Exploring a nanobody interface with a DUF4258 protein

The target was a bacterial DUF4258 domain-containing protein.

Target sequence: MSPLSESGRPQSPFLSTEYFREIRERADRVRITDRWILLALQRPVAESVQQDGRIKRWVYIPEERRYLRVILLADGITVHNAFFDRRFRP

Starting nanobody, numbered sequentially rather than by an antibody scheme: QVQLVESGGGLVQAGGSLTLSCVASGRTSSILLMGWFRQAPGKEREFVAAILLSVGLTNYADSVKGRFTISRDDAKNTVYLQMNSLKPEETAVYYCAAVTDGGESLLDLKADYWGQGTQVTVSS

Structure prediction before any mutation:
């Protein structure tokens, strides 16, 4: 288990926005692991660019039988959001 | 503290190739991401390429995609930038940068550590 940061939050193996670090505590988001987010960063099944330049990536999570959507900033690296996307069709 | 030392800059003809190196020392285990930025005379520093050290994910500025490759050698705490098909407008000082925990975006040029830079000059 990695040591906690000075703010008391676990350190992540990726860059993320402060917004994302805050919303990860929501009941519908708290079970989304760093491992699943890294999978979306490494091996997405789909990617598209939003009008604001942010990037959507999708990955299938077998343990949940659902697709995870990860939202990156325009830099293609910084995680801004992650949630299960019931409407995504591969 | 983290120290970054670039090397490999020099003079090269347009269409040529060059490899830059950046050696990290100090508390290197705290680094999440390493990258390259460049600054041409009279211009703002701009992002070139980055590698997320946890999984090797890379990202490139649109202007260099397909011509530049960032890579790493974890045993040597070294990151490389292979630059192919160089253009005169890529003449700049190239800086190595490192981001530790707490960074939000490379778009804001908010790296925690910077090297001194290495000059790349591409002649026509």
């Amino acid at each position: 288990m990695s040591p906690l940061s000075e703010s008391g939050r676990p350190q992540s193996p990726f860059l993320s926005t402060e917004y994302f670090r805050e919303i990860r505590e929501r009941a519908d988001r708290v079970r989304i692991t760093d491992r699943w987010i890294l999978l979306a960063l490494q091996r997405p099944v789909a990617e598209s660019v939003q009008q604001d330049g942010r990037i959507k990536r999708w990955v299938y999570i077998p343990e949940e039988r659902r697709y995870l959507r990860v939202i990156l900033l325009a830099d293609g690296i910084t995680v801004h959001n992650a949630f299960f996307d019931r409407r995504f069709r591969p | 503290q983290v120290q970054l030392v670039e090397s490999g800059g020099g003079l090269v003809q347009a269409g040529g190739s060059l490899t830059l190196s950046c050696v990290a020392s100090g508390r290197t285990s705290s680094i999440l991401l390493m990258g390259w930025f460049r600054q041409a005379p009279g211009k703002e520093r701009e992002f070139v390429a980055a590698i997320l050290l946890s999984v090797g994910l890379t990202n490139y500025a649109d202007s260099v995609k397909g011509r530049f490759t960032i890579s790493r050698d974890d045993a040597k705490n070294t990151v490389y930038l292979q630059m192919n098909s160089l253009k005169p407008e890529e003449t700049a000082v190239y800086y190595c940068a490192a981001v530790t925990d707490g960074g939000e975006s490379l778009l804001d040029l908010k790296a925690d550590y910077w090297g001194q830079g290495t000059q790349v000059t591409v002649s026509s």

All structures and effects on binding here came from a model's assessment of the interface, so they were computed rather than measured.

The first mutant combined V55N and G103S. In the binder's CDR2, V55 rested against target L38 and Q42, while G103 in CDR3 only grazed target L15, S16 and R21. Predicted binding was greatly reduced, and the complex could not be modelled with confidence. A polar asparagine may have been a poor partner for the target's leucine, but either change could have been responsible.

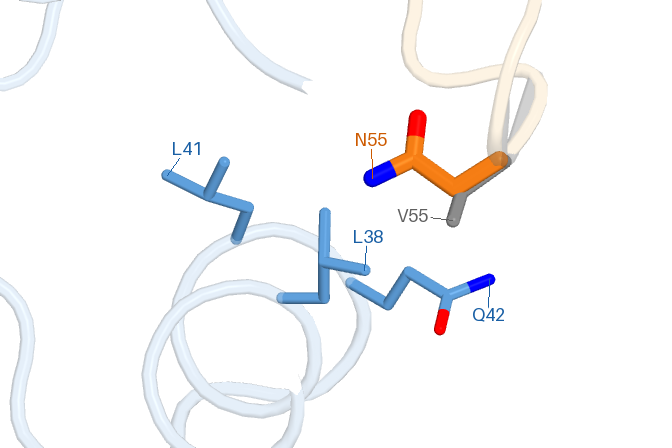
V55N, laid onto the earlier pose near target L38, L41 and Q42, with the old side chain gray, the new one orange and target residues blue. Throughout, dashed lines are the polar contacts of just the one model drawn; the text goes by what most predictions agree on, which may be fewer bonds.

V55Y alone put an aromatic ring in place of the valine touching L38 and Q42 on the target's helix. It was predicted to be strongly deleterious. No reliable binding arrangement emerged, suggesting that tyrosine was too bulky for the space beside the helix.

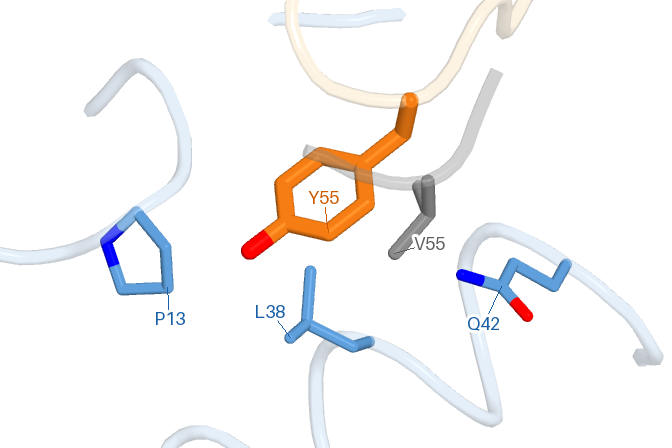
V55Y beside target P13, L38 and Q42.

In CDR1, L32F replaced a leucine that lay against target P13. The mutant ranked lower than the starting design. The ring contacted target Q11, F14 and L15 instead, and among other rearrangements, binder S54 stopped packing against target P13. Accommodating the larger side chain probably disturbed the fit along this target loop.

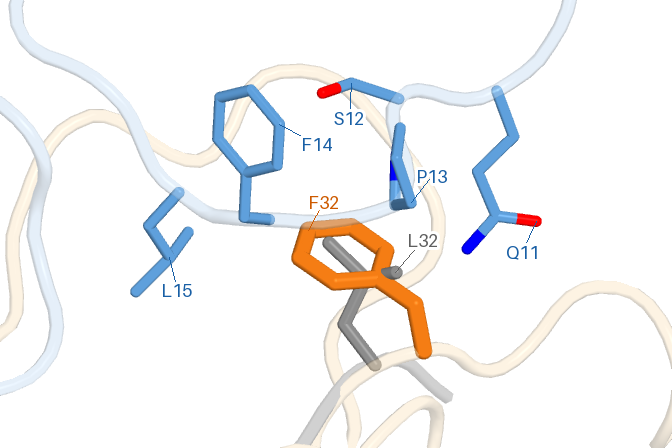
L32F along target Q11 through L15.

L57W enlarged a CDR2 leucine that met L41 on the target's helix. The predicted effect was strongly negative, with no dependable placement of the binder. Both side chains are hydrophobic, so the likely difficulty was the size and rigidity of tryptophan.

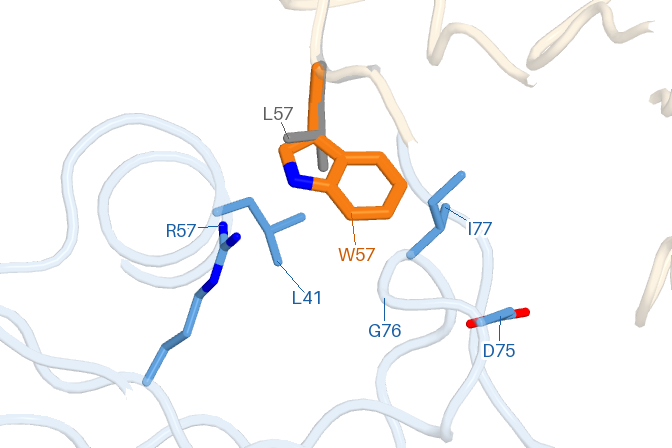
L57W, laid onto the earlier pose, with target L41, R57, D75, G76 and I77.

Next came L33Y, at a CDR1 position touching target L15 and I77. This change was expected to reduce affinity sharply, and it left the structure of the complex uncertain. Leucine suits those aliphatic neighbors, whereas tyrosine may have crowded them or buried its hydroxyl without a partner.

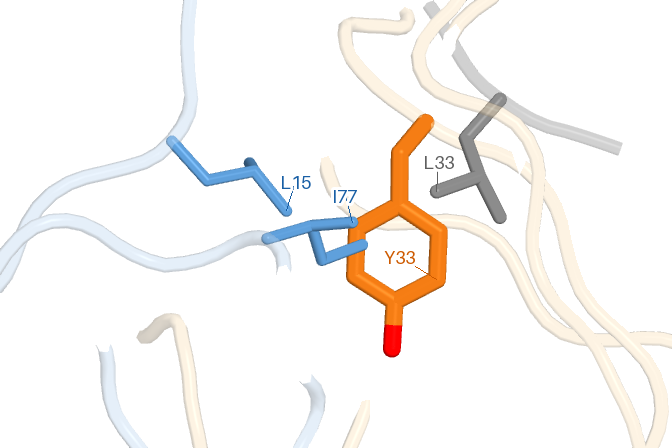
L33Y with target L15 and I77.

S54K altered a CDR2 serine that sat against target P13 and hydrogen bonded to its backbone. The mutant ranked far lower, and the model found no convincing way to dock it. A short hydroxyl group can bond to a backbone at close quarters, a geometry that a long, charged lysine probably could not reproduce.

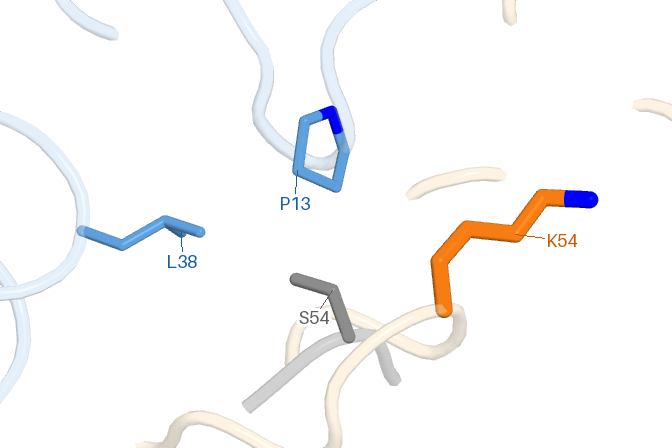
S54K near target P13 and L38.

L32I swapped the binder leucine touching target P13 for its isomer. The change was predicted to be beneficial, and this mutant became the running best. Isoleucine kept the P13 contact and also reached target Q11, although binder D101 lost its contact with Q11 and binder E104 lost a backbone hydrogen bond to target T78. Branching closer to the backbone may have matched the target loop better, without the bulk of phenylalanine.

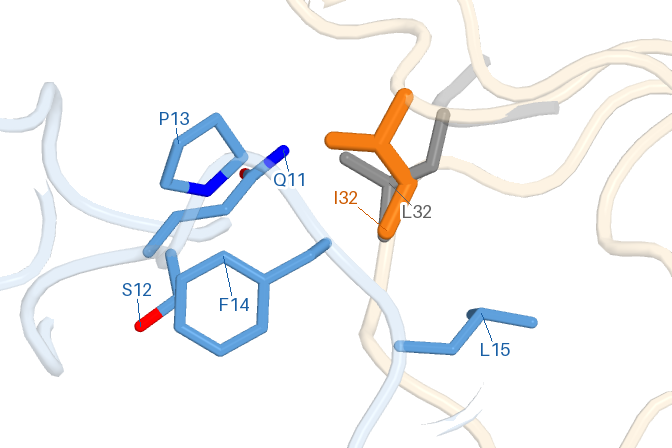
L32I along target Q11 through L15.

On that background, S54Q was paired with Y113R. Binder S54 still touched target P13 and bonded to its backbone, while Y113 in CDR3 had no consistent partner. Predicted binding was reduced. Glutamine stayed against P13 but did not make the hydrogen bond. Together with the lysine result, that suggested a need for serine's short reach, although Y113R may also have contributed.

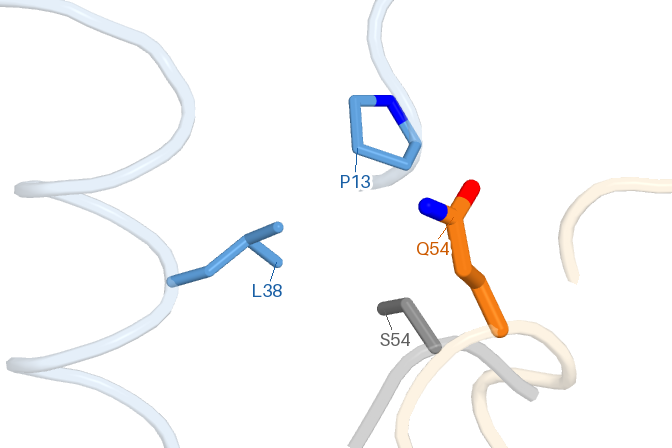
S54Q near target P13 and L38.

K110D reversed the charge of a CDR3 residue that made no lasting contact with the target. It was expected to reduce affinity greatly, and no trustworthy complex was obtained. The contacts did not explain this, though an effect on loop shape or overall charge was possible.

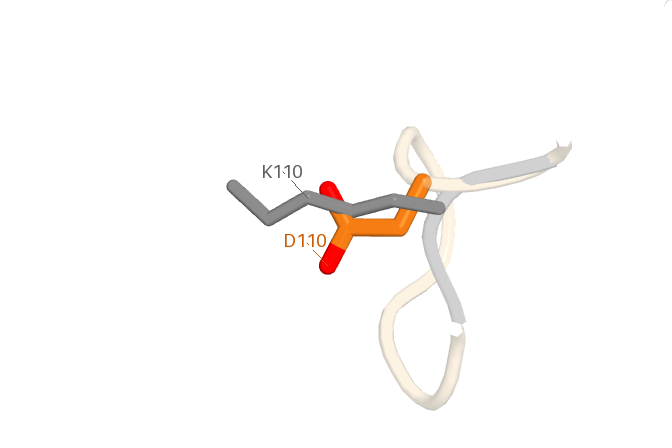
K110D, laid onto the earlier pose, with no target residue close enough to draw.

The next mutant carried L106Y and Y113H, both in CDR3. L106 touched target D75 and I77 and hydrogen bonded to D75 through its own backbone, while Y113 had no regular contact. The predicted effect was positive, and both changes joined L32I in the running best. Y106 lay against target L15 and D75 and hydrogen bonded to D75, whereas H113 had no steady partner at this stage. Binder G102 gained a backbone-to-backbone hydrogen bond with target S16. Binder N59 lost its bond to the D75 backbone, and binder E104 was no longer close to the like charge of target E18. Tyrosine plausibly suited this mixed surface, offering a ring to the leucine and a hydroxyl to the aspartate, but this mutant could not separate the two changes.

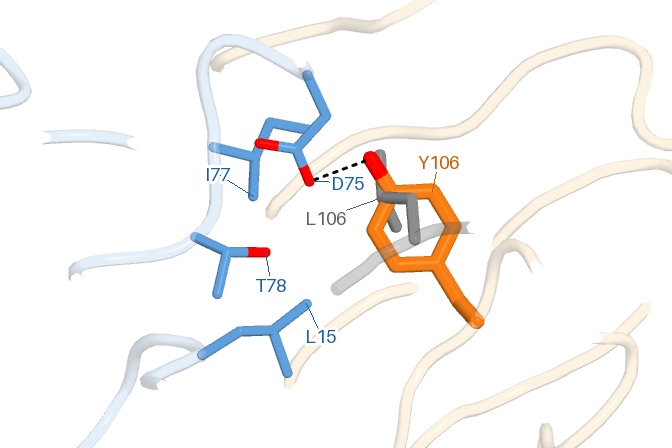
L106Y with target L15, D75, I77 and T78.

E104R reversed the charge of a CDR3 glutamate that by now only brushed target L15. Predicted binding improved, and the change was carried into the running best. Arginine made equally little contact, while a backbone hydrogen bond to target Q11 appeared at binder G102 and disappeared at binder S30. With no new salt bridge, direct contacts did not account for the gain. A more favorable long-range interaction with acidic target residues such as E18 was one possibility.

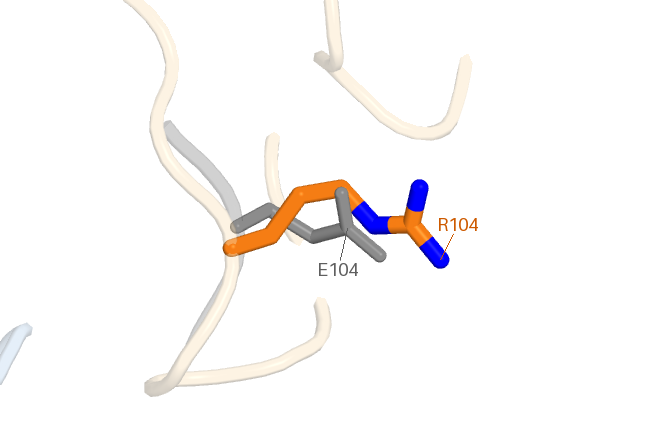
E104R, with no target residue close enough to draw.

Y106L restored the original leucine in place of the tyrosine that touched target L15 and bonded to target D75. The mutant ranked far below the running best. Leucine held no consistent contact with the target, and the return of binder N59's bond to the D75 backbone evidently did not compensate. Because H113 stayed in place, this reversion isolated position 106 and supported the inference that the tyrosine was an anchor.

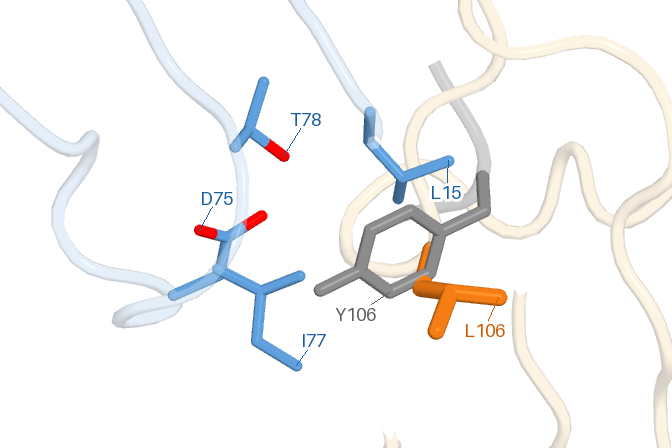
Y106L with target L15, D75, I77 and T78.

L33H revisited the binder leucine nestled against target L15 and I77. The predicted effect was severely negative, and the binder could not be placed reliably. Histidine is smaller than the tyrosine tried earlier, so size alone was a less likely explanation. Both put a flat ring with polar atoms against a patch that seemed to prefer an aliphatic partner.

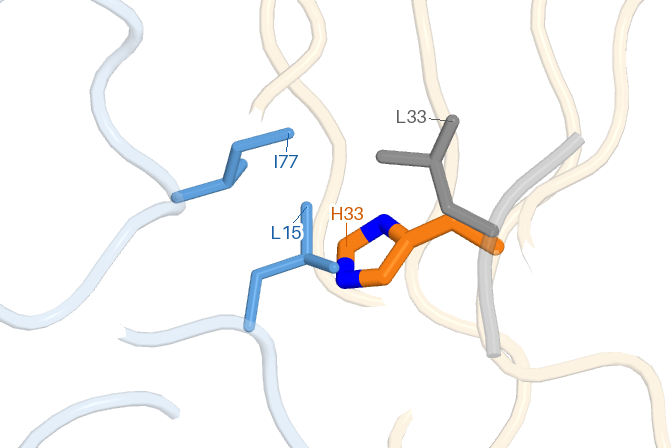
L33H with target L15 and I77.

S30Y and L57Y were introduced together. In CDR1, S30 skimmed target P3 through E6 and Q11, while binder L57 leaned on target L41 and I77. The pair was predicted to be highly deleterious. Y30 touched target E6 and bonded to Q11 through its backbone. Y57 kept the L41 contact and hydrogen bonded to target R57 and the backbone of G76. However, neither Y57 nor binder L52 now packed against target I77, and binder T100 lost its backbone bond to Q11. The new polar contacts may have been a poor trade for hydrophobic packing, though neither change was tested alone.

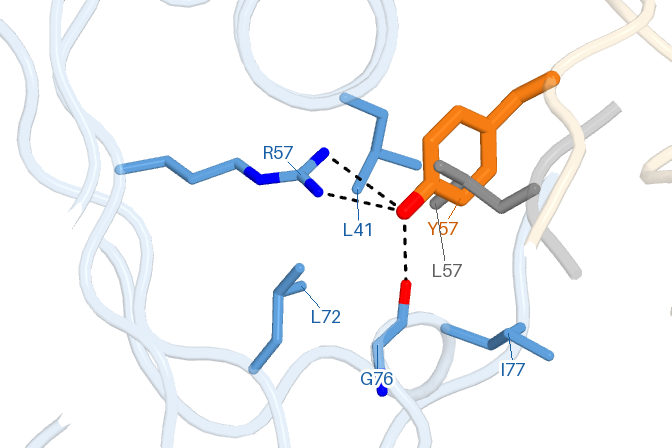
L57Y among target L41, R57, L72, G76 and I77.

Another pairing was N59G with G103L. N59 in CDR2 rested on target D75, and binder G103 lay at the fringe of target S16 and R21. Predicted binding fell steeply. G59 retained only glancing contact with target D75 and I77. L103 packed against R21 and made a backbone hydrogen bond to it, but neighboring binder G102 lost its bond with S16. The cost could have come from removing the asparagine side chain, restricting a flexible glycine turn, or both.

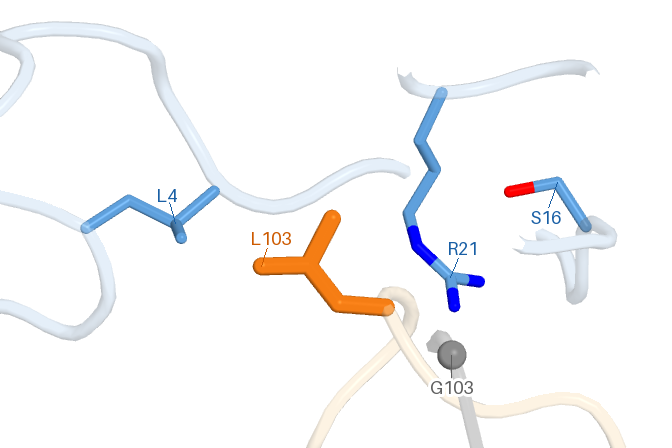
G103L near target L4, S16 and R21.

D101I placed a hydrophobic side chain in CDR3, where aspartate had made only faint contact with target Q11 and L15. This mutant ranked lower. Isoleucine reached target P3, Q11 and S12, but the backbones of binder T100 and G102 lost their hydrogen bonds to Q11, and binder R104 came close to the positively charged target R21. The added packing probably did not repay the lost bonds and the charge repulsion.

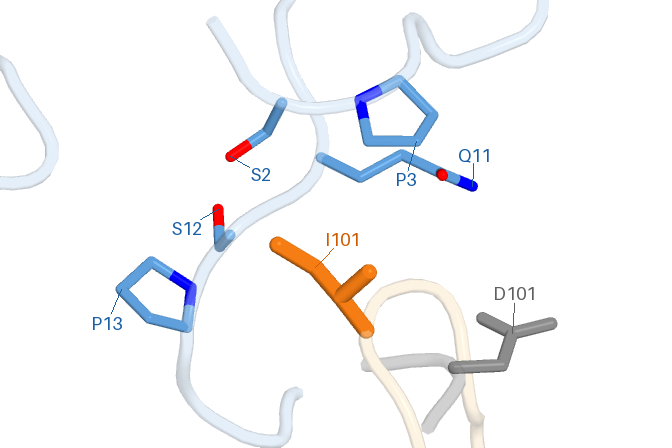
D101I, with the old binder laid onto the new pose, near target S2, P3, Q11, S12 and P13.

G102N added a side chain to the CDR3 glycine whose backbone bonded to target Q11 and S16. The change was expected to reduce affinity substantially. Asparagine made no sustained contact, and the binder shifted on the target. Glycine permits close approaches and unusual backbone angles, either of which those bonds may have required.

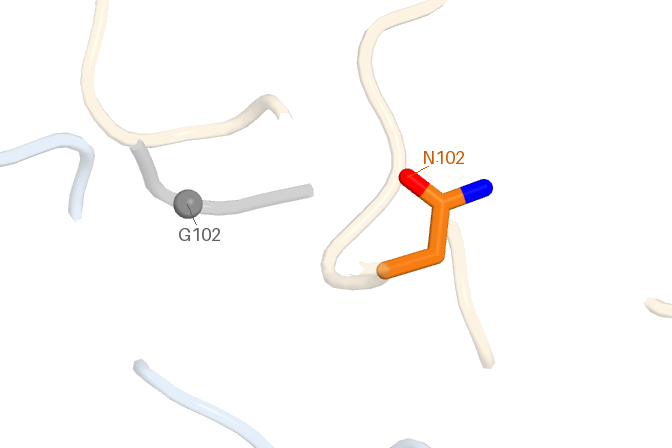
G102N, with the old binder laid onto the new pose and no target residue close enough to draw.

V55I added a single carbon to the binder valine, which in the running best touched target Q42. The predicted effect was negative. Isoleucine spread across target L38, L41 and Q42, while binder G102 lost its bond to target Q11. Even a little extra bulk against the helix may have nudged the binder out of position, a milder version of the likely problem with tyrosine.

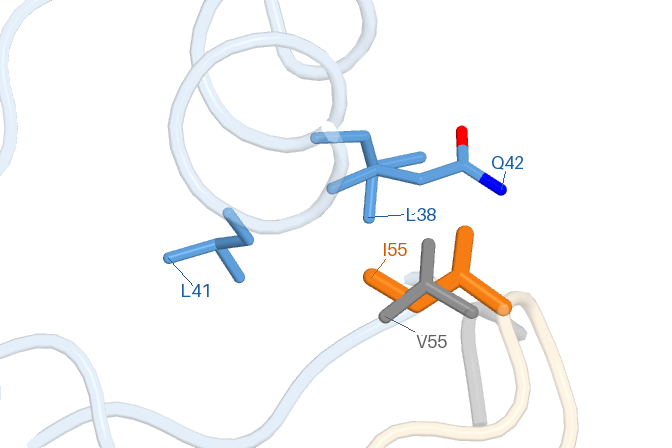
V55I against target L38, L41 and Q42.

R27P was combined with L52I. In CDR1, R27 lay against target E6 and hydrogen bonded to its backbone, while L52 in CDR2 touched target F14 and I77. The combination was predicted to be deleterious. Proline lost the hold on E6, and I52 kept I77 but traded F14 for target L15. Binder Y106 also took over from binder L33 in contacting I77. Either the missing arginine bond or the reshuffled hydrophobic packing could have explained the decline.

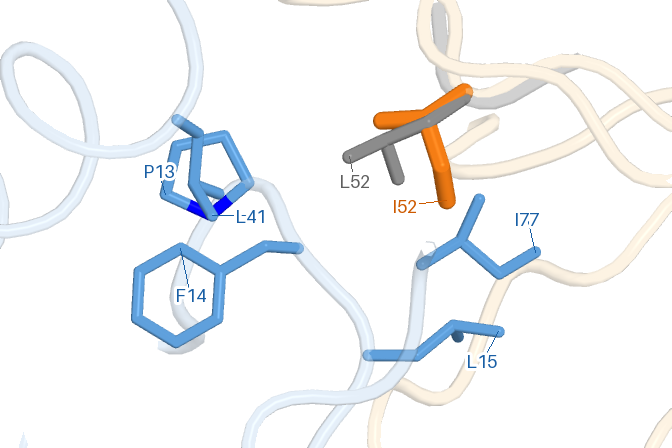
L52I among target P13, F14, L15, L41 and I77.

The best design overall carried L32I, E104R, L106Y and Y113H. It ranked far higher than the starting nanobody, and its interface was predicted with confidence.

Final sequence: QVQLVESGGGLVQAGGSLTLSCVASGRTSSIILMGWFRQAPGKEREFVAAILLSVGLTNYADSVKGRFTISRDDAKNTVYLQMNSLKPEETAVYYCAAVTDGGRSYLDLKADHWGQGTQVTVSS

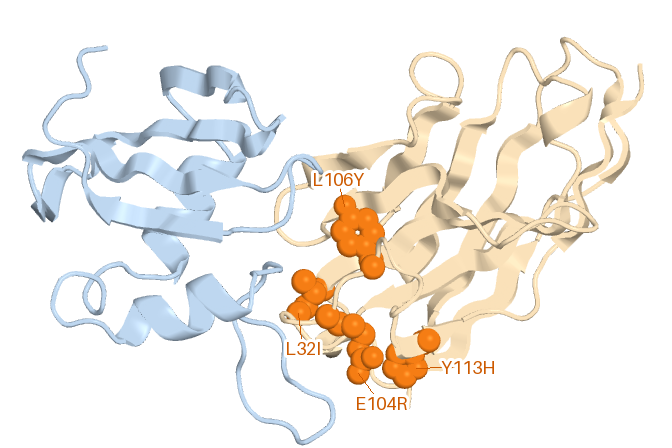
The whole final complex, with the target pale blue, the binder pale orange and the side chains that differ from the start shown as orange spheres.

For this target, the predictions favored closely fitted aliphatic side chains in CDR1 and CDR2. In the final model, binder I32 lay along target Q11, F14 and L15. Leucines at binder positions 33, 52 and 57 converged on target I77 while reaching L15, F14 and L41, respectively, and a compact valine at 55 met target Q42. Every mutant with an aromatic ring at 32, 33, 55 or 57 ranked lower.

Tyrosine was favored at binder position 106, where it could both touch target L15 and hydrogen bond to target D75. The predictions also favored small residues where the binder met the target's backbone, with serine at 54 for target P13 and glycine at 102 for target S16. The backbones of binder T100 and G102 held target Q11. Binder R27 and H113 bonded to target E6, and binder N59 touched target D75, though their separate contributions were not established. Arginine at binder position 104 and lysine at 110 were preferred to the acidic residues compared with them, despite having little direct contact.

The predictions argued against putting polar groups on the hydrophobic patch, lengthening the small residues beside the target's backbone, and adding bulk merely to touch more surface. Several mutants gained contacts at the changed position, lost others elsewhere and ranked lower.